Target, a bacterial cytidine deaminase: MNPEYQPLVDAARAALPLAQARYSGFRVAAALLCGDGTIVTGINVECSSYGGTICAERSALVGALSQGKSGFRAIAIATETEGPTMPCGICRQLLHDYAPGATVIAAGSNATAITTLRELLPHAFTL

Starting design, a 90-residue minibinder: GFPPFYSEEQMYYFMKDFKKMLERMLERIESLSKKERKEIEEKIKIVEEMIKTKEYDIELIRELLLFADSIVRKNEVPNKQVMYYLSAFQ

Backbone model:
């Protein structure tokens, strides 16, 4: 992994215990690297209604936008699983809308995958 | 595309996590029918075989994830792990 992203992965991992996964036990945290160098974290928040669950990457993006951040360069997704977890499909489109060139780092405990949003969303919706 | 972004090592760990997800569904979803429990147990064996052989059938993995998604939705479990995983194999 490129060492410049290690602080981002570390921030996402540090946020994992805050995740609200009371129904599934599947904790996800995200860390979004802003253009000014700021790191904004997010956590998944499960809702008793299936459709109301908020993914970690959406939480991070919404939080960063609410703080007036922009120029997003990278997002790390951390999970307690051994392997990587990529952003969910809906959140890929949302991330593309605000951070189209961003690097995506999916960090499990034993394996990390690195790609770009462009590669994750080859059939982007036209807005 | 998906899942070509995963190396063989990353696929191995993903499959181990997928097996654990299916096992957790058996443990946590109290509303599962007897039929559903047996189906999940059969799918776990299929996943175990792929892990053992390290031969990952992408179309079969997608089918297994769609099956898991149907179980989660039918039993109204607020769990998006399946959604996250399924998105990687579209």

The site is mostly target loops, running from Arg22 to Val28, Asn44 to Cys55 and Thr81 to Cys88, with Glu57, Arg92 and Leu120 contributed by helices. All structures and binding changes here come from computer prediction, with nothing measured in a lab. Each mutant alters the binder and is compared with the reference, the best design so far.

## Mutant 1

Q: Is p.Gln10Ile predicted to outperform the starting design at binding?

A: Yes, and it becomes the reference. In binder helix 1, Gln10 lies against target Pro84 and Ala113 and hydrogen-bonds to the Thr112 backbone. Isoleucine keeps only Pro84. A nonpolar side chain may suit that ring, though the contacts alone do not explain the gain.

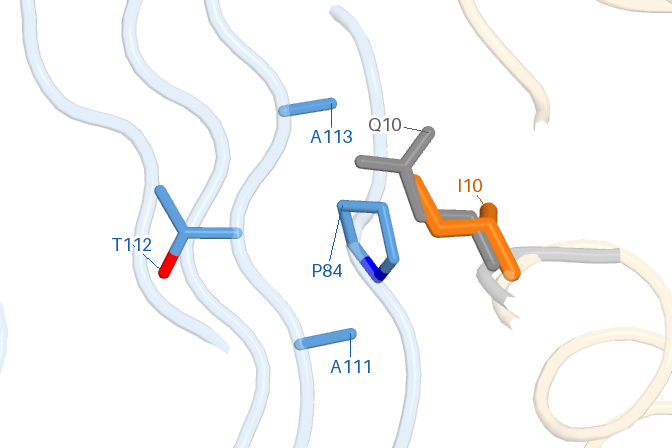
Binder p.Gln10Ile near target Pro84, Thr112 and Ala113, with the old side chain gray, the new one orange and target residues blue. The close-ups each come from a single predicted structure, whose polar contacts are dashed; the text follows the consensus of the predictions, so the two can differ.

## Mutant 2

Q: Does p.Lys80Ser improve or worsen predicted binding?

A: It improves it, and is carried forward. In binder helix 4, Lys80 only rests on target Thr53. Serine hydrogen-bonds to target Asn44 and Glu46, and its backbone also bonds to Glu46. A small hydroxyl side chain seems to fit this polar spot better than a long, charged one.

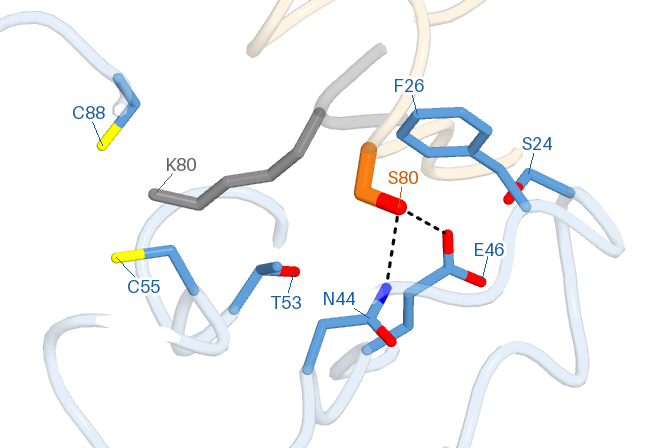
p.Lys80Ser near target Asn44, Glu46 and Thr53.

## Mutant 3

Q: What effect does p.Ser87Ala have on computed affinity?

A: None discernible, so the reference stays. Alanine preserves this helix 4 position's contact with target Cys88 but drops the hydrogen bond to the Gly89 backbone, which apparently contributes little.

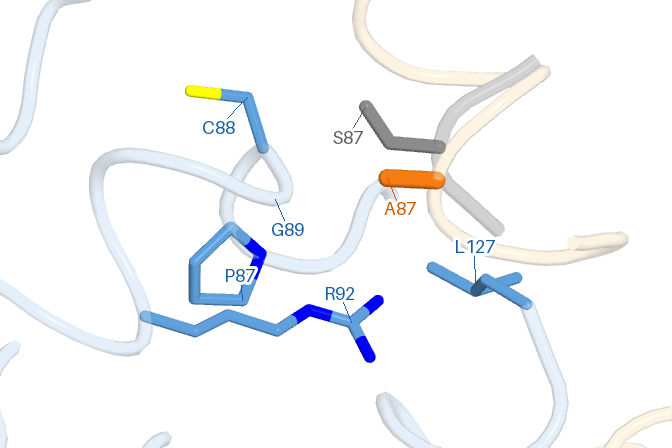
p.Ser87Ala near target Cys88, Gly89 and Arg92.

## Mutant 4

Q: Is p.Asp17Lys expected to be a poorer binder than the reference?

A: Yes, far poorer. In binder helix 1, Asp17 sits against target Thr81 and Glu82 and hydrogen-bonds to the backbone of Glu82 and Gly83. Lysine might seem a natural partner for Glu82, but it only grazes Thr81, and binder Lys16 loses its salt bridge to that glutamate. The backbone bonds probably outweigh the repulsion between neighboring acids.

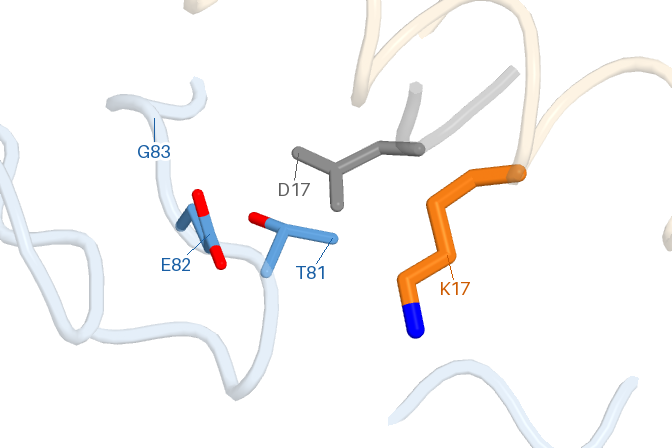
p.Asp17Lys near target Thr81, Glu82 and Gly83.

## Mutant 5

Q: Which way does modelled binding move with p.Asp17Tyr?

A: Downward. Tyrosine still contacts target Thr81 and hydrogen-bonds to Glu82, backbone included. However, the bond to target Gly83 goes, as does binder Lys20's salt bridge to Glu82. A bulky ring seems an incomplete substitute for a compact carboxylate.

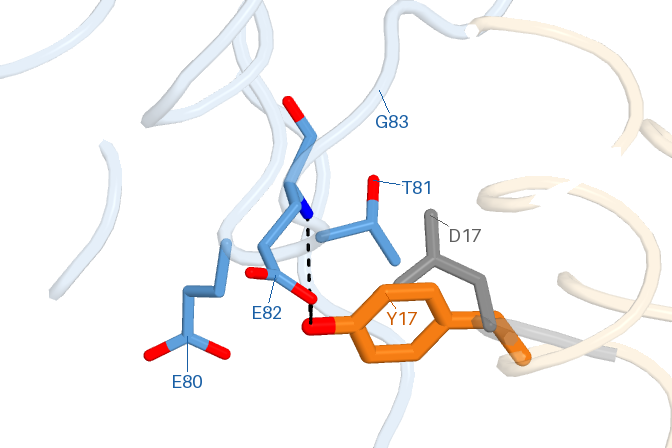
p.Asp17Tyr near target Thr81, Glu82 and Gly83.

## Mutant 6

Q: Rate p.Phe5Gly/p.Glu76Gln/p.Ala88Ser for predicted binding: helps, hurts or neutral?

A: It helps, and all three mutations enter the reference. In helix 4, Ser88 hydrogen-bonds to target Arg92, which alanine only brushes. In the binder's opening loop, Gly5 gives up phenylalanine's packing on target Met86, Thr115, Glu119 and Leu120, while binder Pro4 settles on Leu120. Loop position 76 has no lasting contact either way. The new bond is a plausible contributor, but no mutation is tested alone.

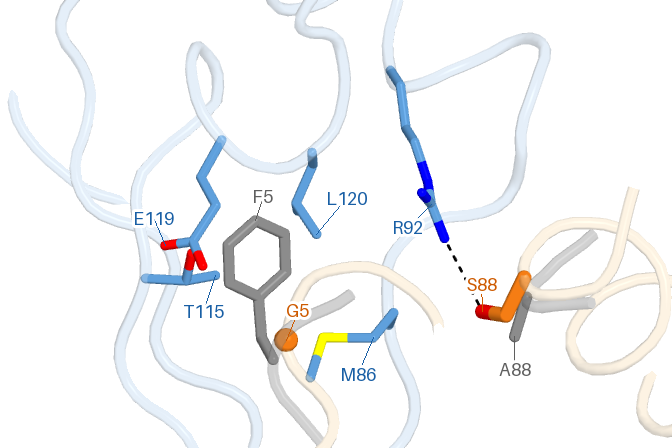
p.Phe5Gly/p.Ala88Ser near target Met86, Arg92, Glu119 and Leu120.

## Mutant 7

Q: Is p.Asn79Leu predicted to outperform the reference?

A: No, it underperforms. Both residues touch target Ser24 from the loop before binder helix 4, but with leucine, binder Ser80 loses its bond to target Asn44. Asparagine may help position its neighbor.

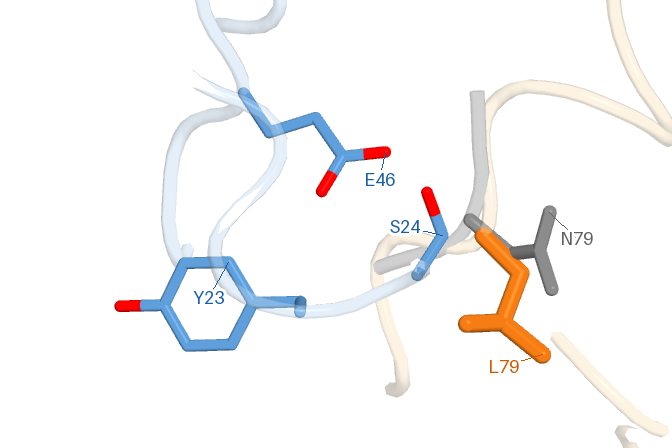
p.Asn79Leu near target Tyr23, Ser24 and Glu46.

## Mutant 8

Q: Does p.Tyr13Phe/p.Arg28Lys/p.Tyr84Arg improve or worsen computed binding?

A: It worsens it. In helix 1, Phe13 keeps tyrosine's contacts with target Glu82, Gly83, Asn110 and Ala111, while Lys28 loses arginine's bonds to the target's Arg22 and Tyr23 backbone. In helix 4, Tyr84 nestles among target Phe26, Val28, Cys55, Thr85, Pro87 and Cys88, hydrogen-bonding to Glu57 and the Ala56 backbone. Arginine forms a salt bridge with Glu57 but leaves Phe26, Cys55 and Pro87. This largely nonpolar pocket may prefer the ring, though the effects cannot be separated.

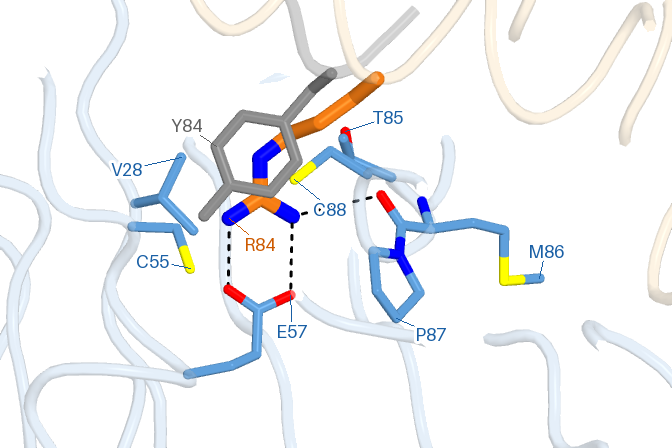
p.Tyr84Arg near target Val28, Cys55, Glu57 and Pro87.

## Mutant 9

Q: How does p.Pro4Gly affect predicted affinity?

A: Not discernibly, and the reference is unchanged. Proline in the binder's opening loop rests on target Leu120, whereas glycine only skims that area. The contact appears dispensable.

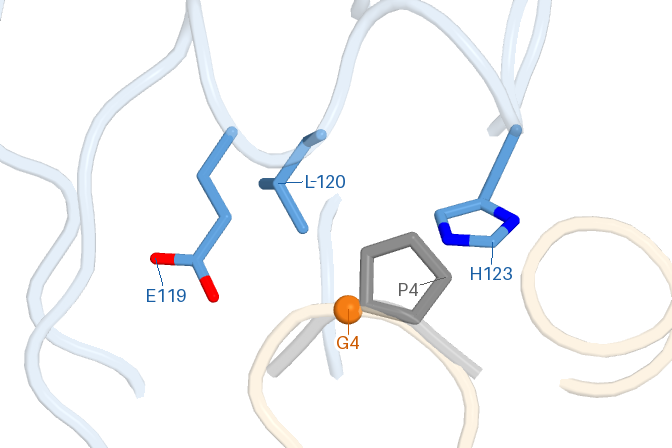
p.Pro4Gly near target Glu119, Leu120 and His123.

## Mutant 10

Q: Is p.Pro78Leu modelled as a poorer binder than the reference?

A: Yes, it is poorer. This loop residue trades target Tyr23 and Ser48 for Glu46, Tyr50 and Thr53. Binder Ser80 also loses its bond to target Asn44 and its own backbone's bond to Glu46, suggesting that rigid proline holds the loop in a useful shape.

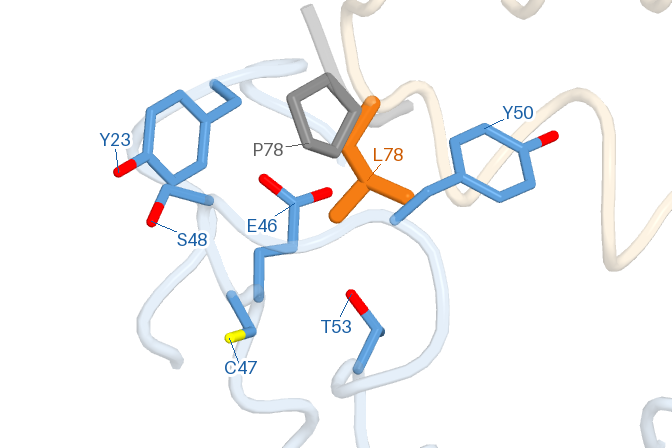
p.Pro78Leu near target Tyr23, Glu46, Ser48 and Tyr50.

## Mutant 11

Q: Where does expected binding go with p.Ile10Tyr/p.Ser80His/p.Gln81Leu?

A: Sharply downward. Tyr10 adds contacts with the target strand from Ala111 to Ala113, and Leu81 in helix 4 keeps target Phe26 and adds Thr81. His80 reaches target Thr53, Ile54 and Cys55 but loses the side-chain bond to Glu46. Meanwhile, binder Tyr84 parts from target Phe26 and Cys55. The larger residues may crowd it, though none can be singled out.

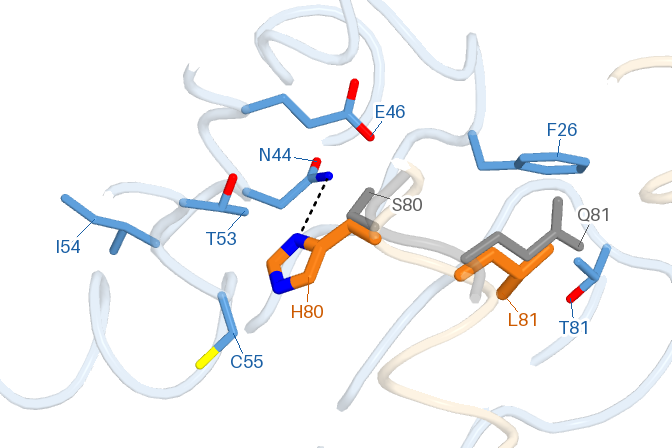
p.Ser80His/p.Gln81Leu near target Phe26, Asn44, Glu46 and Cys55.

## Mutant 12

Q: Is p.Lys16Gln/p.Asp17Gly/p.Pro78Tyr predicted to help, hurt or be neutral?

A: It hurts greatly. Gln16 and Gly17 lose their hold on the target loop around Glu82, and binder Lys20's salt bridge goes too. Tyr78 leaves target Tyr23 and lies along Ser48, Ser49 and Tyr50. Disturbing separate patches together probably compounds the cost.

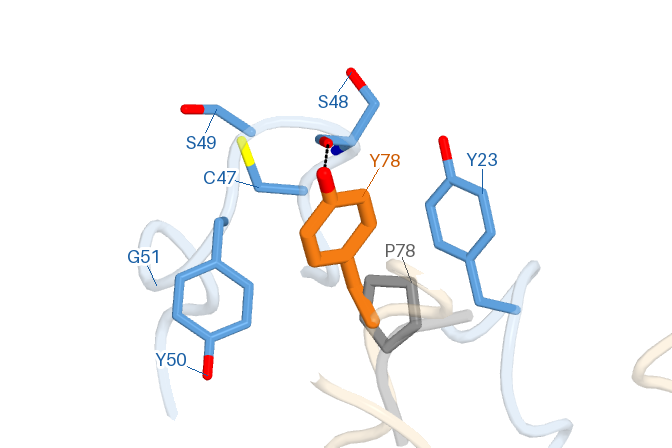
p.Pro78Tyr near target Tyr23, Ser48, Ser49 and Tyr50.

## Mutant 13

Q: Does p.Lys20Phe/p.Tyr84Trp/p.Tyr85Gln beat the reference in predicted binding?

A: No, it falls far short. Phe20 in helix 1 forfeits the salt bridge to target Glu82. Trp84 still occupies the pocket and bonds to the target's Met86 backbone, but loses tyrosine's bonds to Glu57 and Ala56. Gln85 gives up only faint contacts. The lost polar links may be responsible, in unknown shares.

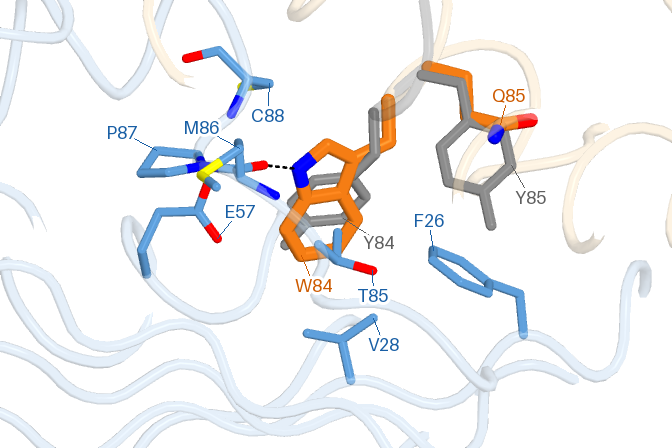
p.Tyr84Trp/p.Tyr85Gln near target Phe26, Glu57, Thr85 and Met86.

## Mutant 14

Q: Does modelled binding improve or worsen with p.Ser80Pro?

A: It worsens. Proline touches target Glu46 and Thr53, but the hydrogen bonds to Asn44 and Glu46 vanish. Having neither a hydroxyl nor a backbone NH, it cannot bond as serine does, which likely explains the decline.

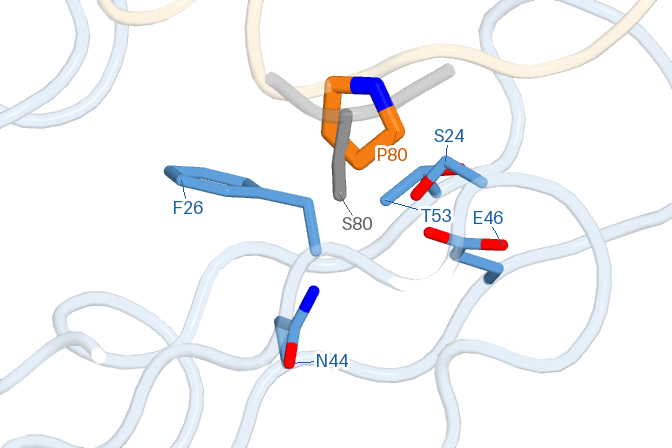
p.Ser80Pro near target Asn44, Glu46 and Thr53.

## Mutant 15

Q: What does p.Arg73Tyr/p.Pro78Ile/p.Ser80Ala do to computed affinity?

A: Affinity decreases. In binder helix 3, Tyr73 loses arginine's packing and hydrogen bond with target Tyr50. Ala80 retains its backbone's bond to target Glu46 but lacks the hydroxyl's bonds. Ile78 touches more of that target loop than proline does, yet the extra packing apparently fails to compensate.

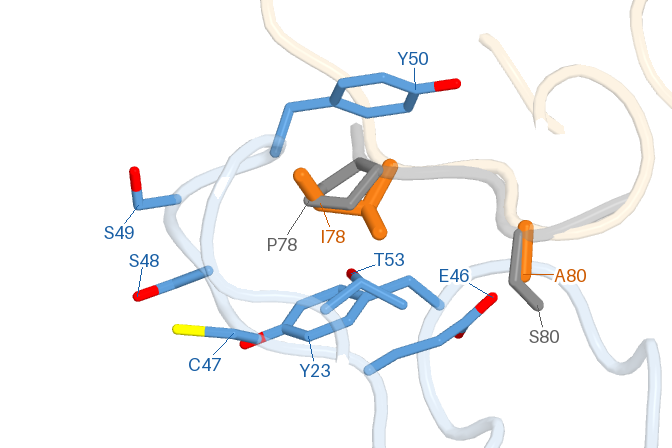
p.Pro78Ile/p.Ser80Ala near target Tyr23, Glu46, Ser48 and Tyr50.

## Mutant 16

Q: With Ser88 now beside it, does p.Ser87Ala make a poorer predicted binder?

A: No, an equivalent one, and it is not adopted. As in mutant 3, contact with target Cys88 survives and the Gly89 backbone bond disappears. The hydroxyl again looks optional.

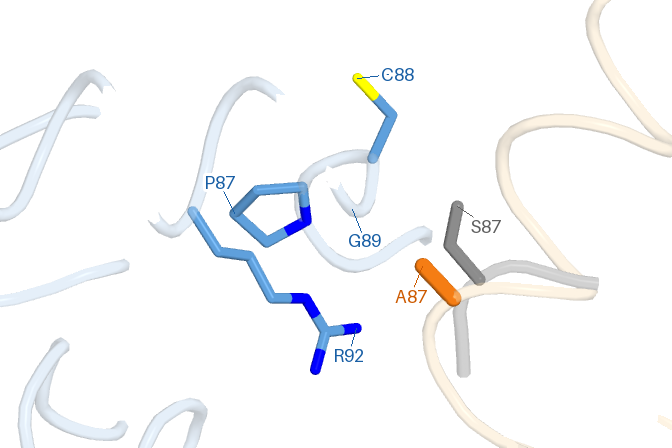
p.Ser87Ala near target Pro87, Cys88, Gly89 and Arg92.

## Mutant 17

Q: In which direction does predicted binding move with p.Pro4Thr/p.Val77Pro/p.Ser80Asp?

A: Steeply downward, and the binder adopts a different pose. Thr4 leaves target Leu120, loop residue 77 stays marginal, and Asp80 loses the bonds to target Asn44 and Glu46. Repulsion from Glu46 or a stiffened binder loop could contribute, but the shifted pose obscures the cause.

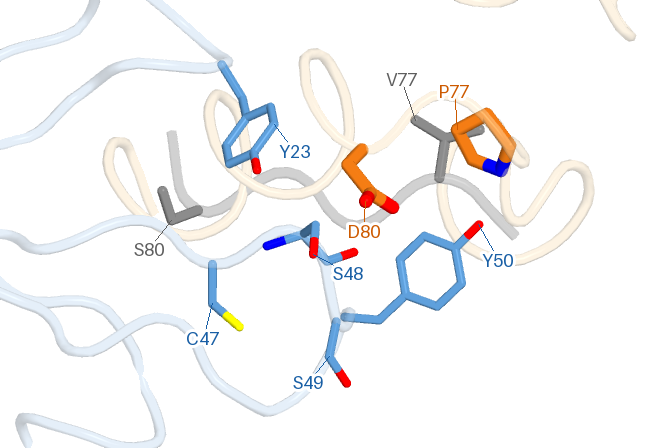
p.Val77Pro/p.Ser80Asp near target Tyr23, Ser48 and Tyr50, with the old binder laid onto the new pose.

## Mutant 18

Q: Rate p.Asp17Gly alone for expected binding: helps, hurts or neutral?

A: It hurts. Glycine keeps no stable contact with target Thr81, Glu82 or Gly83, and binder Lys20 loses its salt bridge. Aspartate thus appears to secure this patch. The decline is smaller than in mutant 12, suggesting that the other mutations there add a cost.

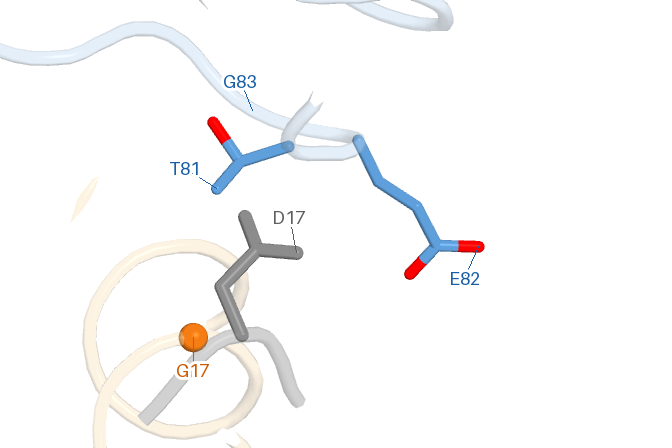
p.Asp17Gly near target Thr81, Glu82 and Gly83.

## Mutant 19

Q: Is p.Arg28Trp predicted to outperform the reference?

A: No, they perform alike, so arginine stays. Tryptophan gives up the bonds to the target's Arg22 and Tyr23 backbone and instead lies across Tyr23, Ser24 and Gly25. Broader packing seems to offset the loss.

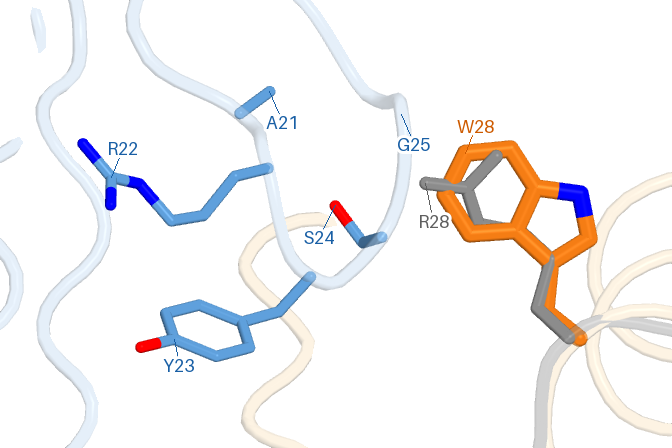
p.Arg28Trp near target Arg22, Tyr23, Ser24 and Gly25.

## What the target wants

The best design is mutant 6, which carries p.Phe5Gly/p.Gln10Ile/p.Glu76Gln/p.Lys80Ser/p.Ala88Ser. It is predicted to bind far better than the start, and its modelled interface is a confident one.

Final design: GFPPGYSEEIMYYFMKDFKKMLERMLERIESLSKKERKEIEEKIKIVEEMIKTKEYDIELIRELLLFADSIVRKNQVPNSQVMYYLSSFQ

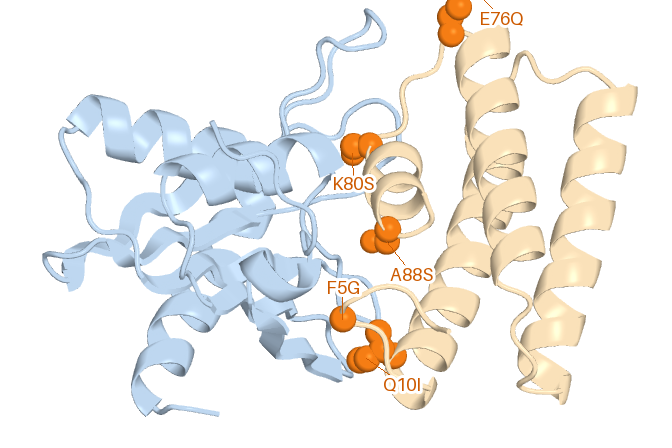
The whole final complex, with the target pale blue, the binder pale orange and side chains that differ from the start as orange spheres.

The predictions favor a short acid at binder position 17 to bond with the backbone of target Glu82 and Gly83, and a small hydroxyl at 80 for target Asn44 and Glu46, preceded by Pro78 and Asn79. They also favor nonpolar isoleucine at 10, against target Pro84.

Evidence from combined mutations, which is less certain, supports tyrosine at 84 in the pocket by target Phe26 and Glu57, lysines at 16 and 20 for target Glu82, arginine at 73 for target Tyr50, and serine at 88 for target Arg92. Binder positions 4, 28 and 87 tolerate glycine, tryptophan and alanine, respectively.

The predictions argue against lysine, tyrosine or glycine at binder position 17, leucine at 78 or 79, and proline at 80. On this target, extra bulk or a seemingly complementary charge tends to be a poor trade for well-placed hydrogen bonds at 17 and 80.